Changing a minibinder against the MASP-2 Sushi domain

The starting design is a 90-residue minibinder that sets its beta strands against a Sushi domain of rat mannan-binding lectin serine protease 2 (MASP-2). Every structure and outcome here is computed, and none has been measured in an experiment.

Target sequence: QPCPDPTAPPNGHISPVQATYVLKDSFSVFCKTGFELLQGSVPLKSFTAVCQKDGSWDRPIPECSI

Starting binder: SLETLSFFESLFGPIDEAFFHEEDGKKYIVAFEDKDGNELEINFTKGDKWTVDVNSKKSGLTDKDLEEIRKYALENPEEVIKLGRELAAQ

A model of the two together, with the target as the first chain:
Amino acid sequence: QPCPDPTAPPNGHISPVQATYVLKDSFSVFCKTGFELLQGSVPLKSFTAVCQKDGSWDRPIPECSI
Amino acid sequence: SLETLSFFESLFGPIDEAFFHEEDGKKYIVAFEDKDGNELEINFTKGDKWTVDVNSKKSGLTDKDLEEIRKYALENPEEVIKLGRELAAQ
């Protein structure tokens, strides 16, 4: 079960860029220079999500904030 | 350099936004977006020799175009990284 294509947050970039993501594939989010990763109100130093057996990502995409 | 920018814009089209990430001085990600949100991503790994992986979400870029981009980035890794860093800082 492939996972849905992740959508980059504003001022952010999803890497790696792939046509499809399948079980155990992962992606990271990187923010444009000057923006920081936030999940909810929590700053993150880095973010990676992993595609699960049921075709869902194991965590939600963070935001890039000033 | 102007030559490096011209190469990418001749194949990808005008670059609207760029993203740059460096990890441990060994991994570099350079990504370009156009006005429509299409993407070109170049992943560099520095070892004894550079390795380069190129991905795109732009339907007009053919496999031949992507191979030309990969070859250019492999032959000019420091110039492409420099360009990505400079554009992402704008």
């Amino acid at each position: 079960q492939p996972c849905p294509d992740p959508t980059a947050p504003p001022n952010g970039h999803i890497s790696p860029v792939q046509a499809t993501y399948v079980l155990k594939d992962s992606f990271s989010v990187f923010c444009k220079t000057g923006f920081e990763l936030l999940q909810g109100s929590v700053p993150l130093k880095s973010f990676t999500a992993v595609c699960q057996k049921d075709g869902s990502w194991d965590r939600p995409i963070p935001e890039c904030s000033i | 350099s102007l030559e490096t920018l011209s190469f990418f814009e001749s194949l990808f089209g005008p670059i609207d936004e760029a993203f740059f990430h460096e990890e441990d001085g060994k991994k570099y990600i350079v990504a370009f977006e156009d006005k429509d949100g299409n993407e070109l991503e170049i992943n560099f790994t520095k070892g004894d020799k550079w390795t380069v992986d190129v991905n795109s979400k732009k339907s007009g870029l053919t496999d031949k175009d992507l191979e030309e981009i990969r070859k250019y980035a492999l032959e000019n890794p420091e110039e492409v990284i420099k360009l990505g860093r400079e554009l992402a800082a704008q």

The binder's Glu41, on strand 3, hydrogen bonds to the target's His13 and Ser15 and to the backbone of Val17. From strand 4, Asn55 and Lys57 rest against that valine, and Lys57 forms a salt bridge with target Asp5. On strands 1 and 2, Phe19 lies across the target's Asn11, Gly12, His13 and Lys32, while Ala31 touches His13, Glu17 pairs with Lys32, and His21 and Ile29 meet target Phe30.

Each mutant changes the binder and is compared with the current lead, the best design so far, which at first is the starting design.

Does Glu41His leave binding intact? Prediction: No, it impairs binding. Glutamate hydrogen bonds to the target's His13, Ser15 and Val17, whereas the histidine mutant has no reliable placement. An imidazole ring probably cannot reproduce the carboxylate's bonding geometry.

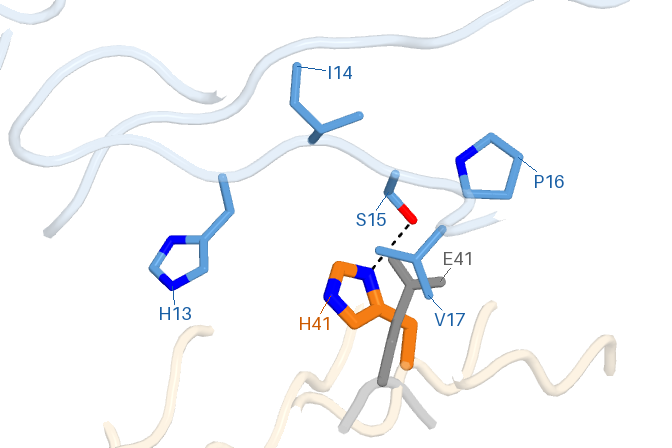
Glu41His near target residues His13 to Val17, with the old side chain gray, the new one orange and the target's residues blue. Here and below, any dashes link polar atoms that lie close in one sampled model; the discussion ignores those that don't recur across predictions.

Is Asn55Ile favourable or unfavourable for binding? Prediction: Strongly unfavourable. Asparagine rests on target Val17, and although isoleucine seems a natural partner for valine, the binding arrangement becomes uncertain. The site may need a polar or less bulky side chain.

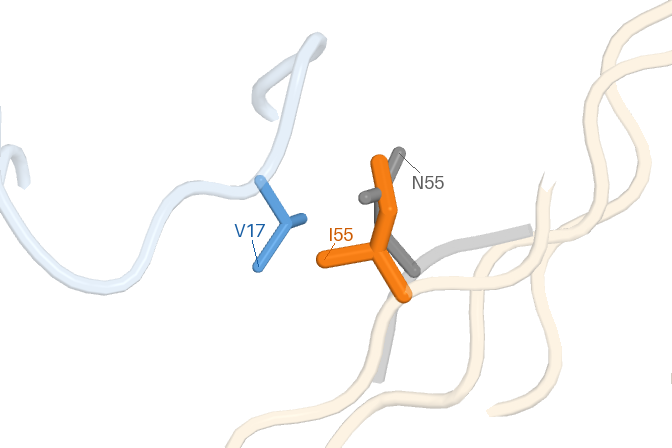
Asn55Ile beside target Val17.

Were the binder to carry Ala88Leu, how would it fare? Prediction: Likely better than the current lead. On helix 3, alanine only grazes the target's Lys32 and Thr33, while leucine settles against Lys32, plausibly along its hydrocarbon stem. Elsewhere, Phe19 gains target Phe30 and Cys31 but leaves Asn11, and Glu39 reaches target Val17. The binder also loses Glu17's salt bridge and Ala31's contact. Ala88Leu is carried forward.

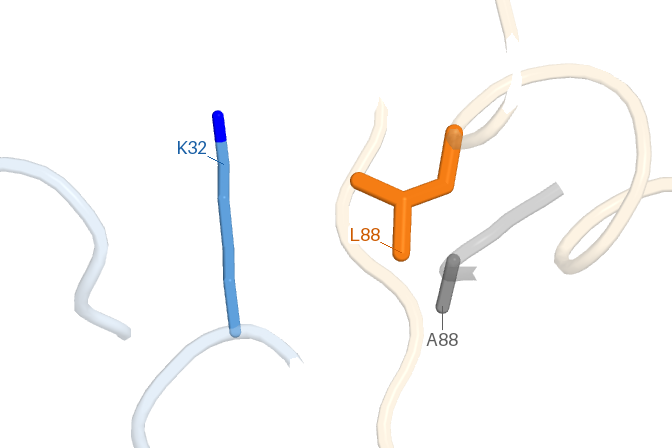
Ala88Leu beside target Lys32.

Does binding survive Ile29Tyr? Prediction: No, it is severely impaired. Isoleucine on strand 2 lies against target Phe30, but with tyrosine no dependable complex emerges. The larger ring may not fit there.

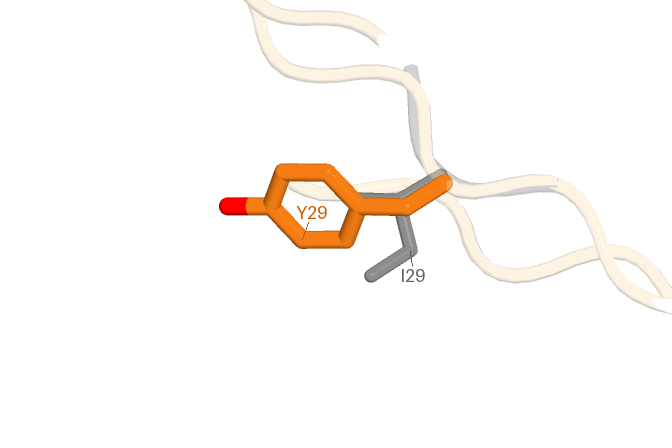
Ile29Tyr, with the old binder laid onto the new pose and no target residue close enough to draw.

Are Glu41His and Asn55Val together favourable or unfavourable? Prediction: Strongly unfavourable. Both original residues touch target Val17, with Glu41 also supplying hydrogen bonds, and the double mutant cannot be placed with confidence. Valine's share of the damage is unknown.

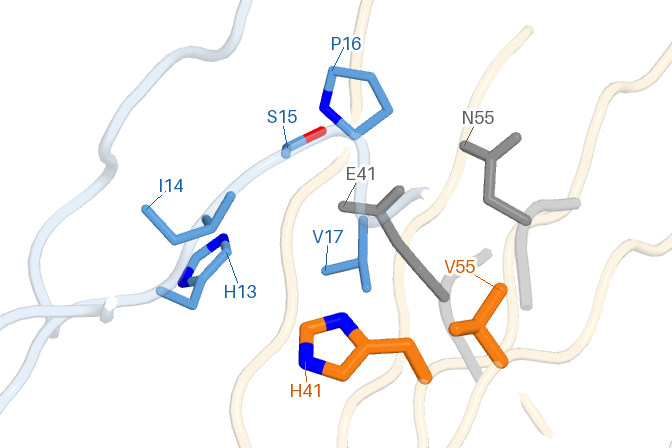
Glu41His and Asn55Val near target residues His13 to Val17.

How would the binder fare with Ser56Lys? Prediction: Likely on par with the current lead, which stays. Serine on strand 4 skims target Val17, and lysine extends that faint contact to Gln18 and Ala19. Binder His21 gains a hydrogen bond to the backbone of target Cys31, while Glu41 loses its packing against Ser15.

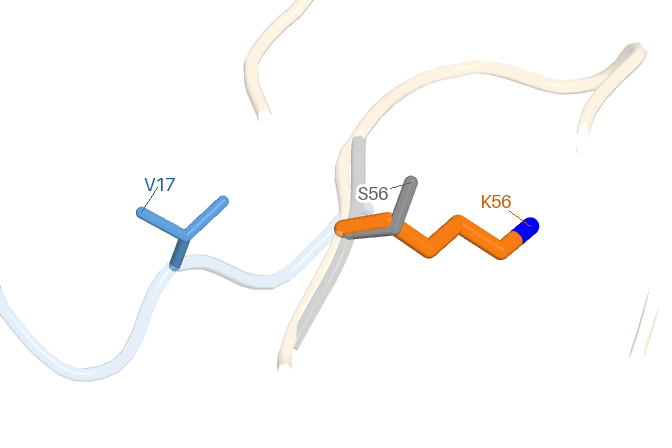
Ser56Lys beside target Val17.

Does His21Phe leave binding intact? Prediction: Yes, and it improves it. Both rings sit against target Phe30, but the nonpolar phenylalanine is probably the better match for that aromatic side chain. The binder's Lys27 now leans on Phe30 too. This mutant becomes the current lead.

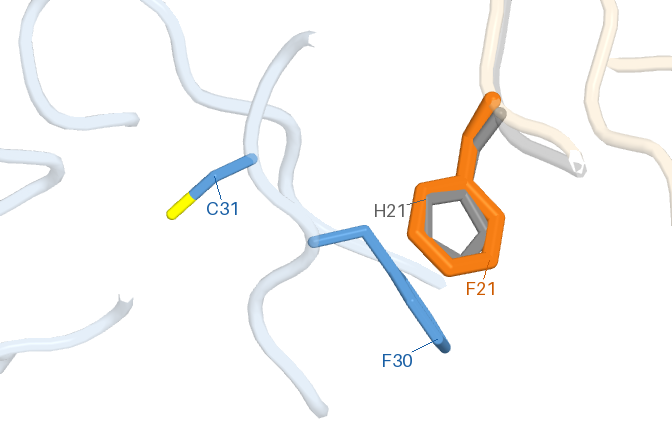
His21Phe beside target Phe30 and Cys31.

Is Lys57Arg favourable or unfavourable? Prediction: Neither; it looks neutral and is not kept. Lysine pairs with target Asp5 and lies along Val17, Gln18 and Ala19, while arginine retains only Gln18 and Ala19. The salt bridge itself thus seems dispensable, at least when the positive charge remains.

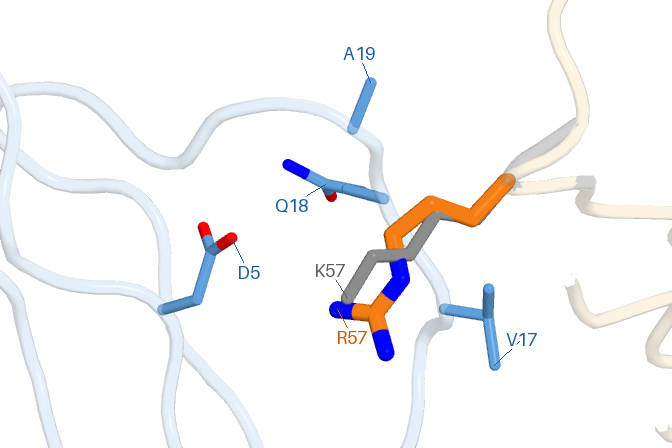
Lys57Arg with target Asp5, Val17, Gln18 and Ala19.

Were the binder to carry Phe19Tyr, how would it fare? Prediction: Likely far worse than the current lead. Phenylalanine nestles among the target's Gly12, His13, Phe30, Cys31 and Lys32, and tyrosine leaves the binder's position in doubt. The added hydroxyl may be hard to accommodate in so close a fit.

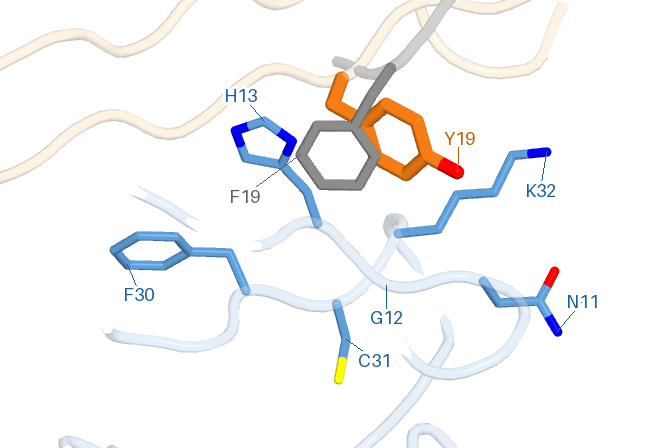
Phe19Tyr with target Asn11 to His13 and Phe30 to Lys32.

Does Glu41Leu preserve binding? Prediction: No, it greatly impairs it. Leucine offers similar bulk but cannot make glutamate's side-chain hydrogen bonds, and no convincing complex forms. Filling the space is apparently not enough.

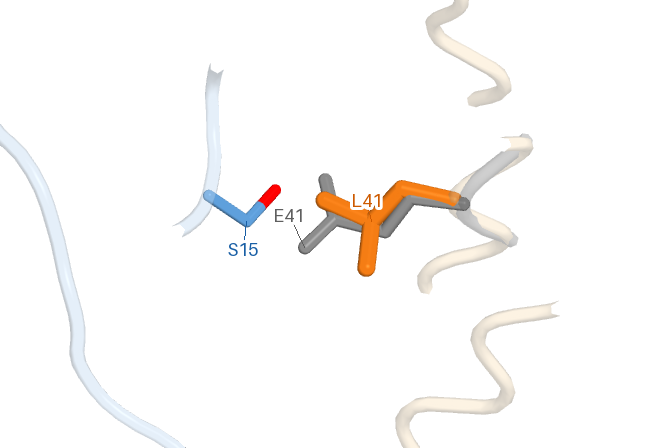
Glu41Leu near target Ser15, with the old binder laid onto the new pose.

Is Glu41Ser favourable or unfavourable? Prediction: Strongly unfavourable. Again the binder finds no settled position. Serine can hydrogen bond, but it is uncharged and probably too short to span the target's His13, Ser15 and Val17 as glutamate does.

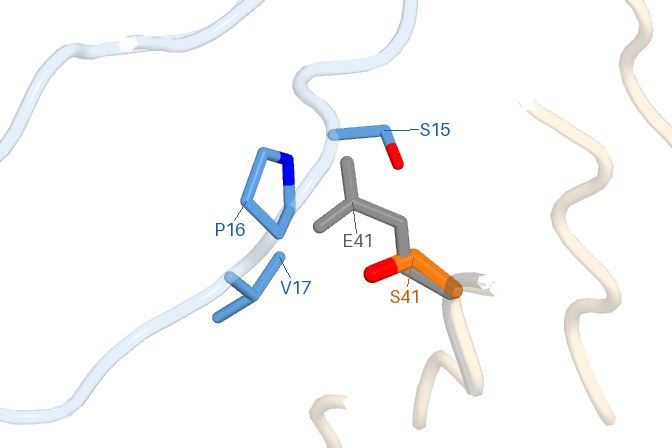
Glu41Ser near target Ser15, Pro16 and Val17, with the old binder laid onto the new pose.

How would a binder with Glu41Ala fare? Prediction: Likely far worse than the current lead. Trimming glutamate to a methyl group removes its hydrogen bonding, and the placement becomes unreliable. Since alanine is unlikely to clash, the loss of glutamate's interactions is the simplest explanation.

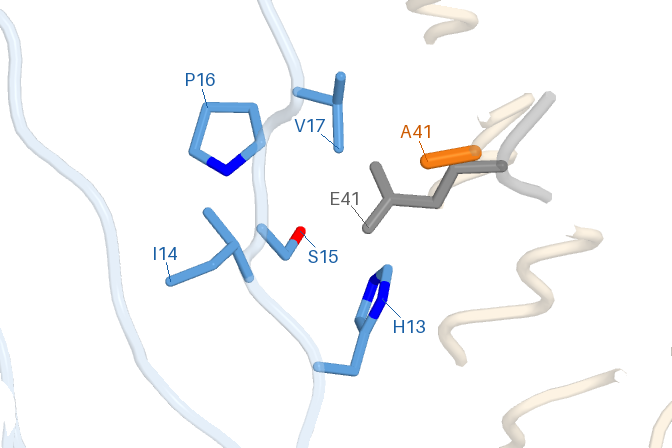
Glu41Ala near target residues His13 to Val17.

Does Ser56Val leave binding intact? Prediction: Yes, essentially untouched. Like serine, valine only brushes target Val17, adding a faint contact with Ala19, while binder Glu41 loses its packing against His13. The current lead stays.

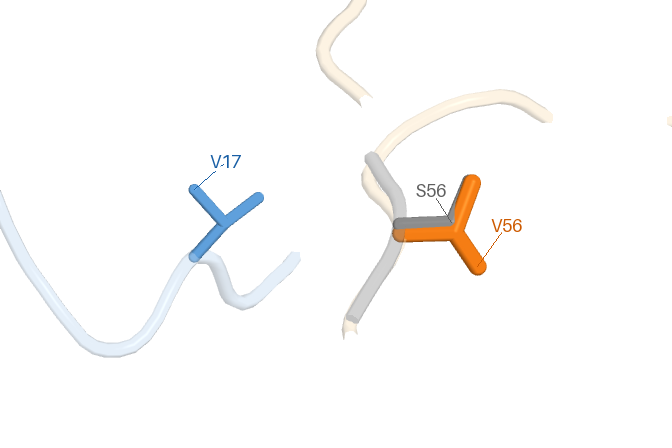
Ser56Val beside target Val17.

Is Glu39Met favourable or unfavourable? Prediction: Neither; it looks neutral and is not kept. Both side chains reach from strand 3 to target Val17, which suggests that this contact needs no charge.

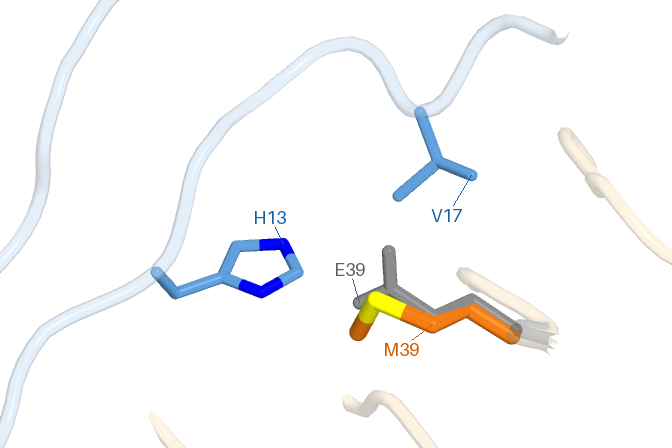
Glu39Met with target His13 and Val17.

Were the binder to carry Glu68Lys and Leu88Ala, how would it fare? Prediction: Likely slightly better than the current lead. Position 68, on helix 2, makes no lasting target contact with either side chain. Restoring Ala88 loosens the contact with target Lys32, and binder Lys57 slips off Gln18. These contacts do not explain the gain, and neither change can be credited alone. Both are carried forward.

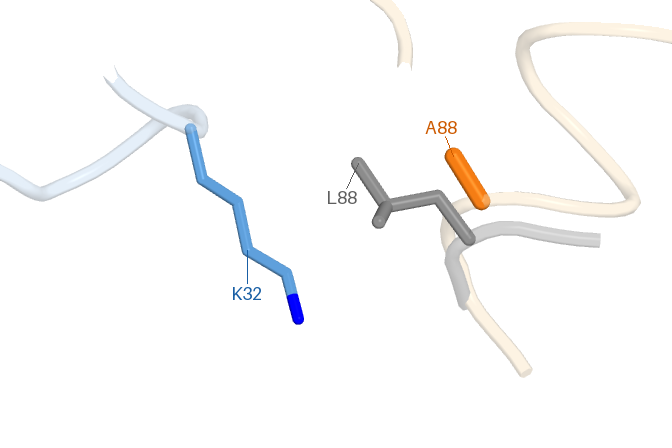
Leu88Ala beside target Lys32.

Do Phe19Tyr and Phe21Lys together leave binding intact? Prediction: No, they impair it badly. Tyr19 keeps target His13 but trades Phe30 and Cys31 for Asn11, Gly12 and Lys32, while Lys21 still touches Phe30. The binder regains its early Glu17 and Ala31 contacts and hydrogen bonds through Glu39 to target His13, but Lys27, Glu39 and Glu41 all lose packing. Poorer cover of target Phe30 may be the cause, and either change could contribute.

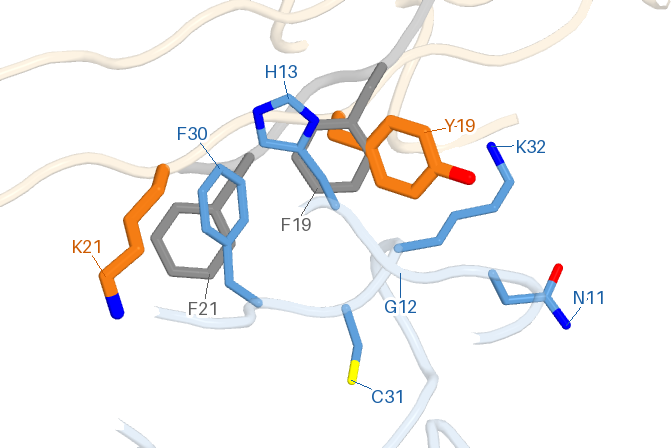
Phe19Tyr and Phe21Lys with target Asn11 to His13 and Phe30 to Lys32.

Is Glu41Trp favourable or unfavourable? Prediction: Strongly unfavourable. A bulky indole replaces the carboxylate that bonds to the target's His13, Ser15 and Val17, and no trustworthy arrangement results. As with the smaller replacements, losing those bonds is the likely problem.

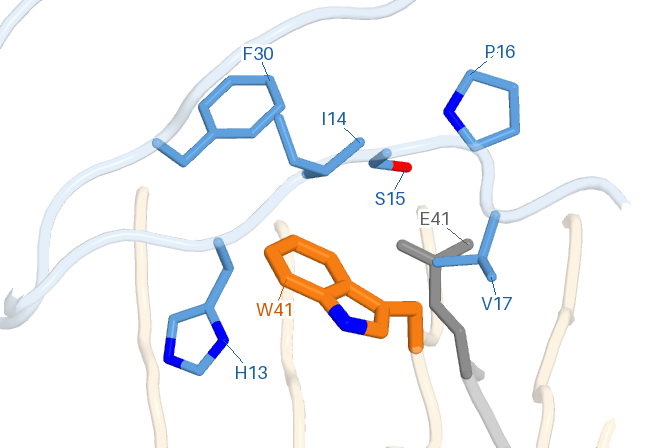
Glu41Trp with target His13 to Val17 and Phe30.

How would the binder fare with Asn43Ser and Ser56Tyr? Prediction: Likely worse than the current lead. Position 43, on strand 3, hardly reaches target Ser15 before or after, and Tyr56 merely skims Gln18 and Ala19 as well as Val17. Binder Glu39 gains a hydrogen bond to target His13, while Glu41 and Lys57 gain contact with Pro16 and Val17 respectively. The contacts leave the decline unexplained.

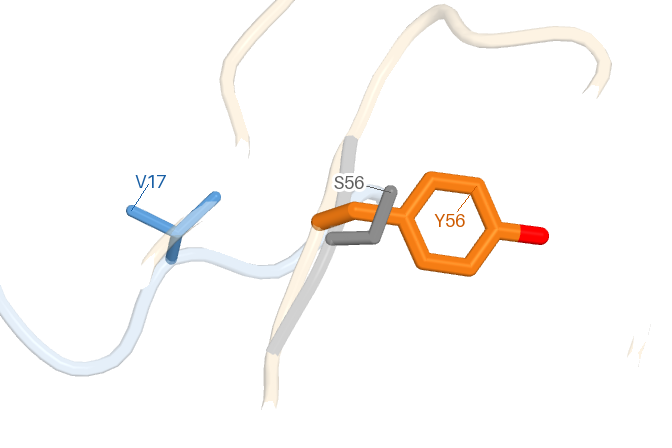
Ser56Tyr beside target Val17.

Does Lys57Leu leave binding intact? Prediction: No, it impairs binding severely. Leucine lies along the target's Val17, Gln18 and Ala19 but gives up the salt bridge to Asp5. Binder Glu39 also leaves Val17, and Glu41 loses packing against Ser15. Since arginine is tolerated without the bridge, the missing positive charge may matter most.

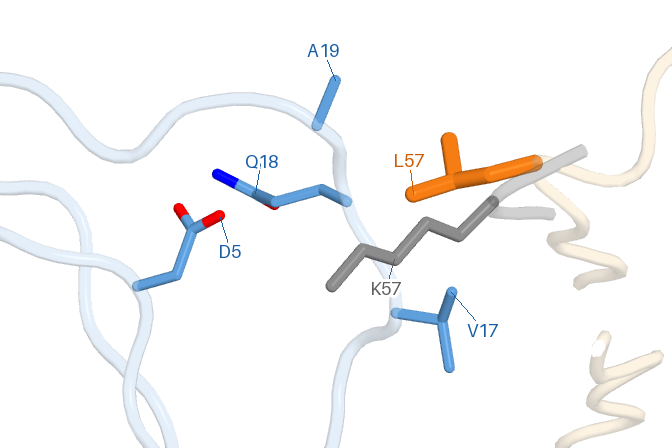
Lys57Leu with target Asp5, Val17, Gln18 and Ala19.

The best design overall comes from the Glu68Lys and Leu88Ala mutant. With position 88 back at alanine, it differs from the start only by His21Phe and Glu68Lys. It is predicted to bind far better than the starting design, with moderate confidence in the modelled interface.

Final binder: SLETLSFFESLFGPIDEAFFFEEDGKKYIVAFEDKDGNELEINFTKGDKWTVDVNSKKSGLTDKDLEKIRKYALENPEEVIKLGRELAAQ

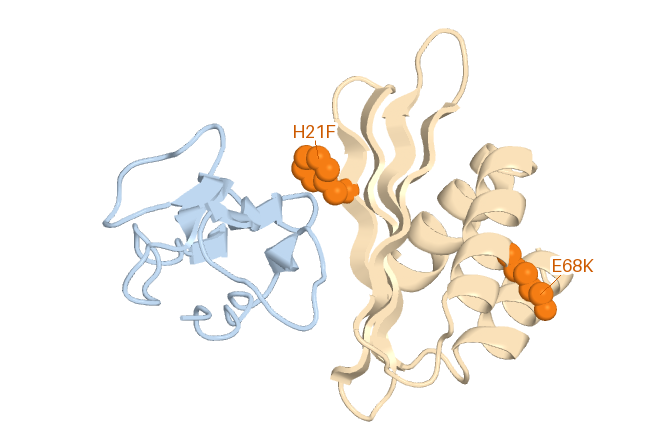
The whole final complex, with the target pale blue, the binder pale orange and the side chains changed by His21Phe and Glu68Lys as orange spheres.

For this target, the predictions favour a polar anchor beside a hydrophobic cluster. The anchor is binder Glu41, bonded to the target's His13, Ser15 and Val17 backbone, and every replacement tried does worse. The cluster surrounds target Phe30, with phenylalanines at binder positions 19 and 21, isoleucine at 29 and support from Lys27. Tyrosine is best avoided at 19 and 29.

Near target Val17, the predictions favour asparagine over a branched hydrophobic residue at binder position 55, and a positive side chain, lysine or arginine, over leucine at 57. There is more freedom at 39, which accepts methionine, and at 56, which accepts lysine or valine, although Tyr56 combined with Ser43 is disfavoured.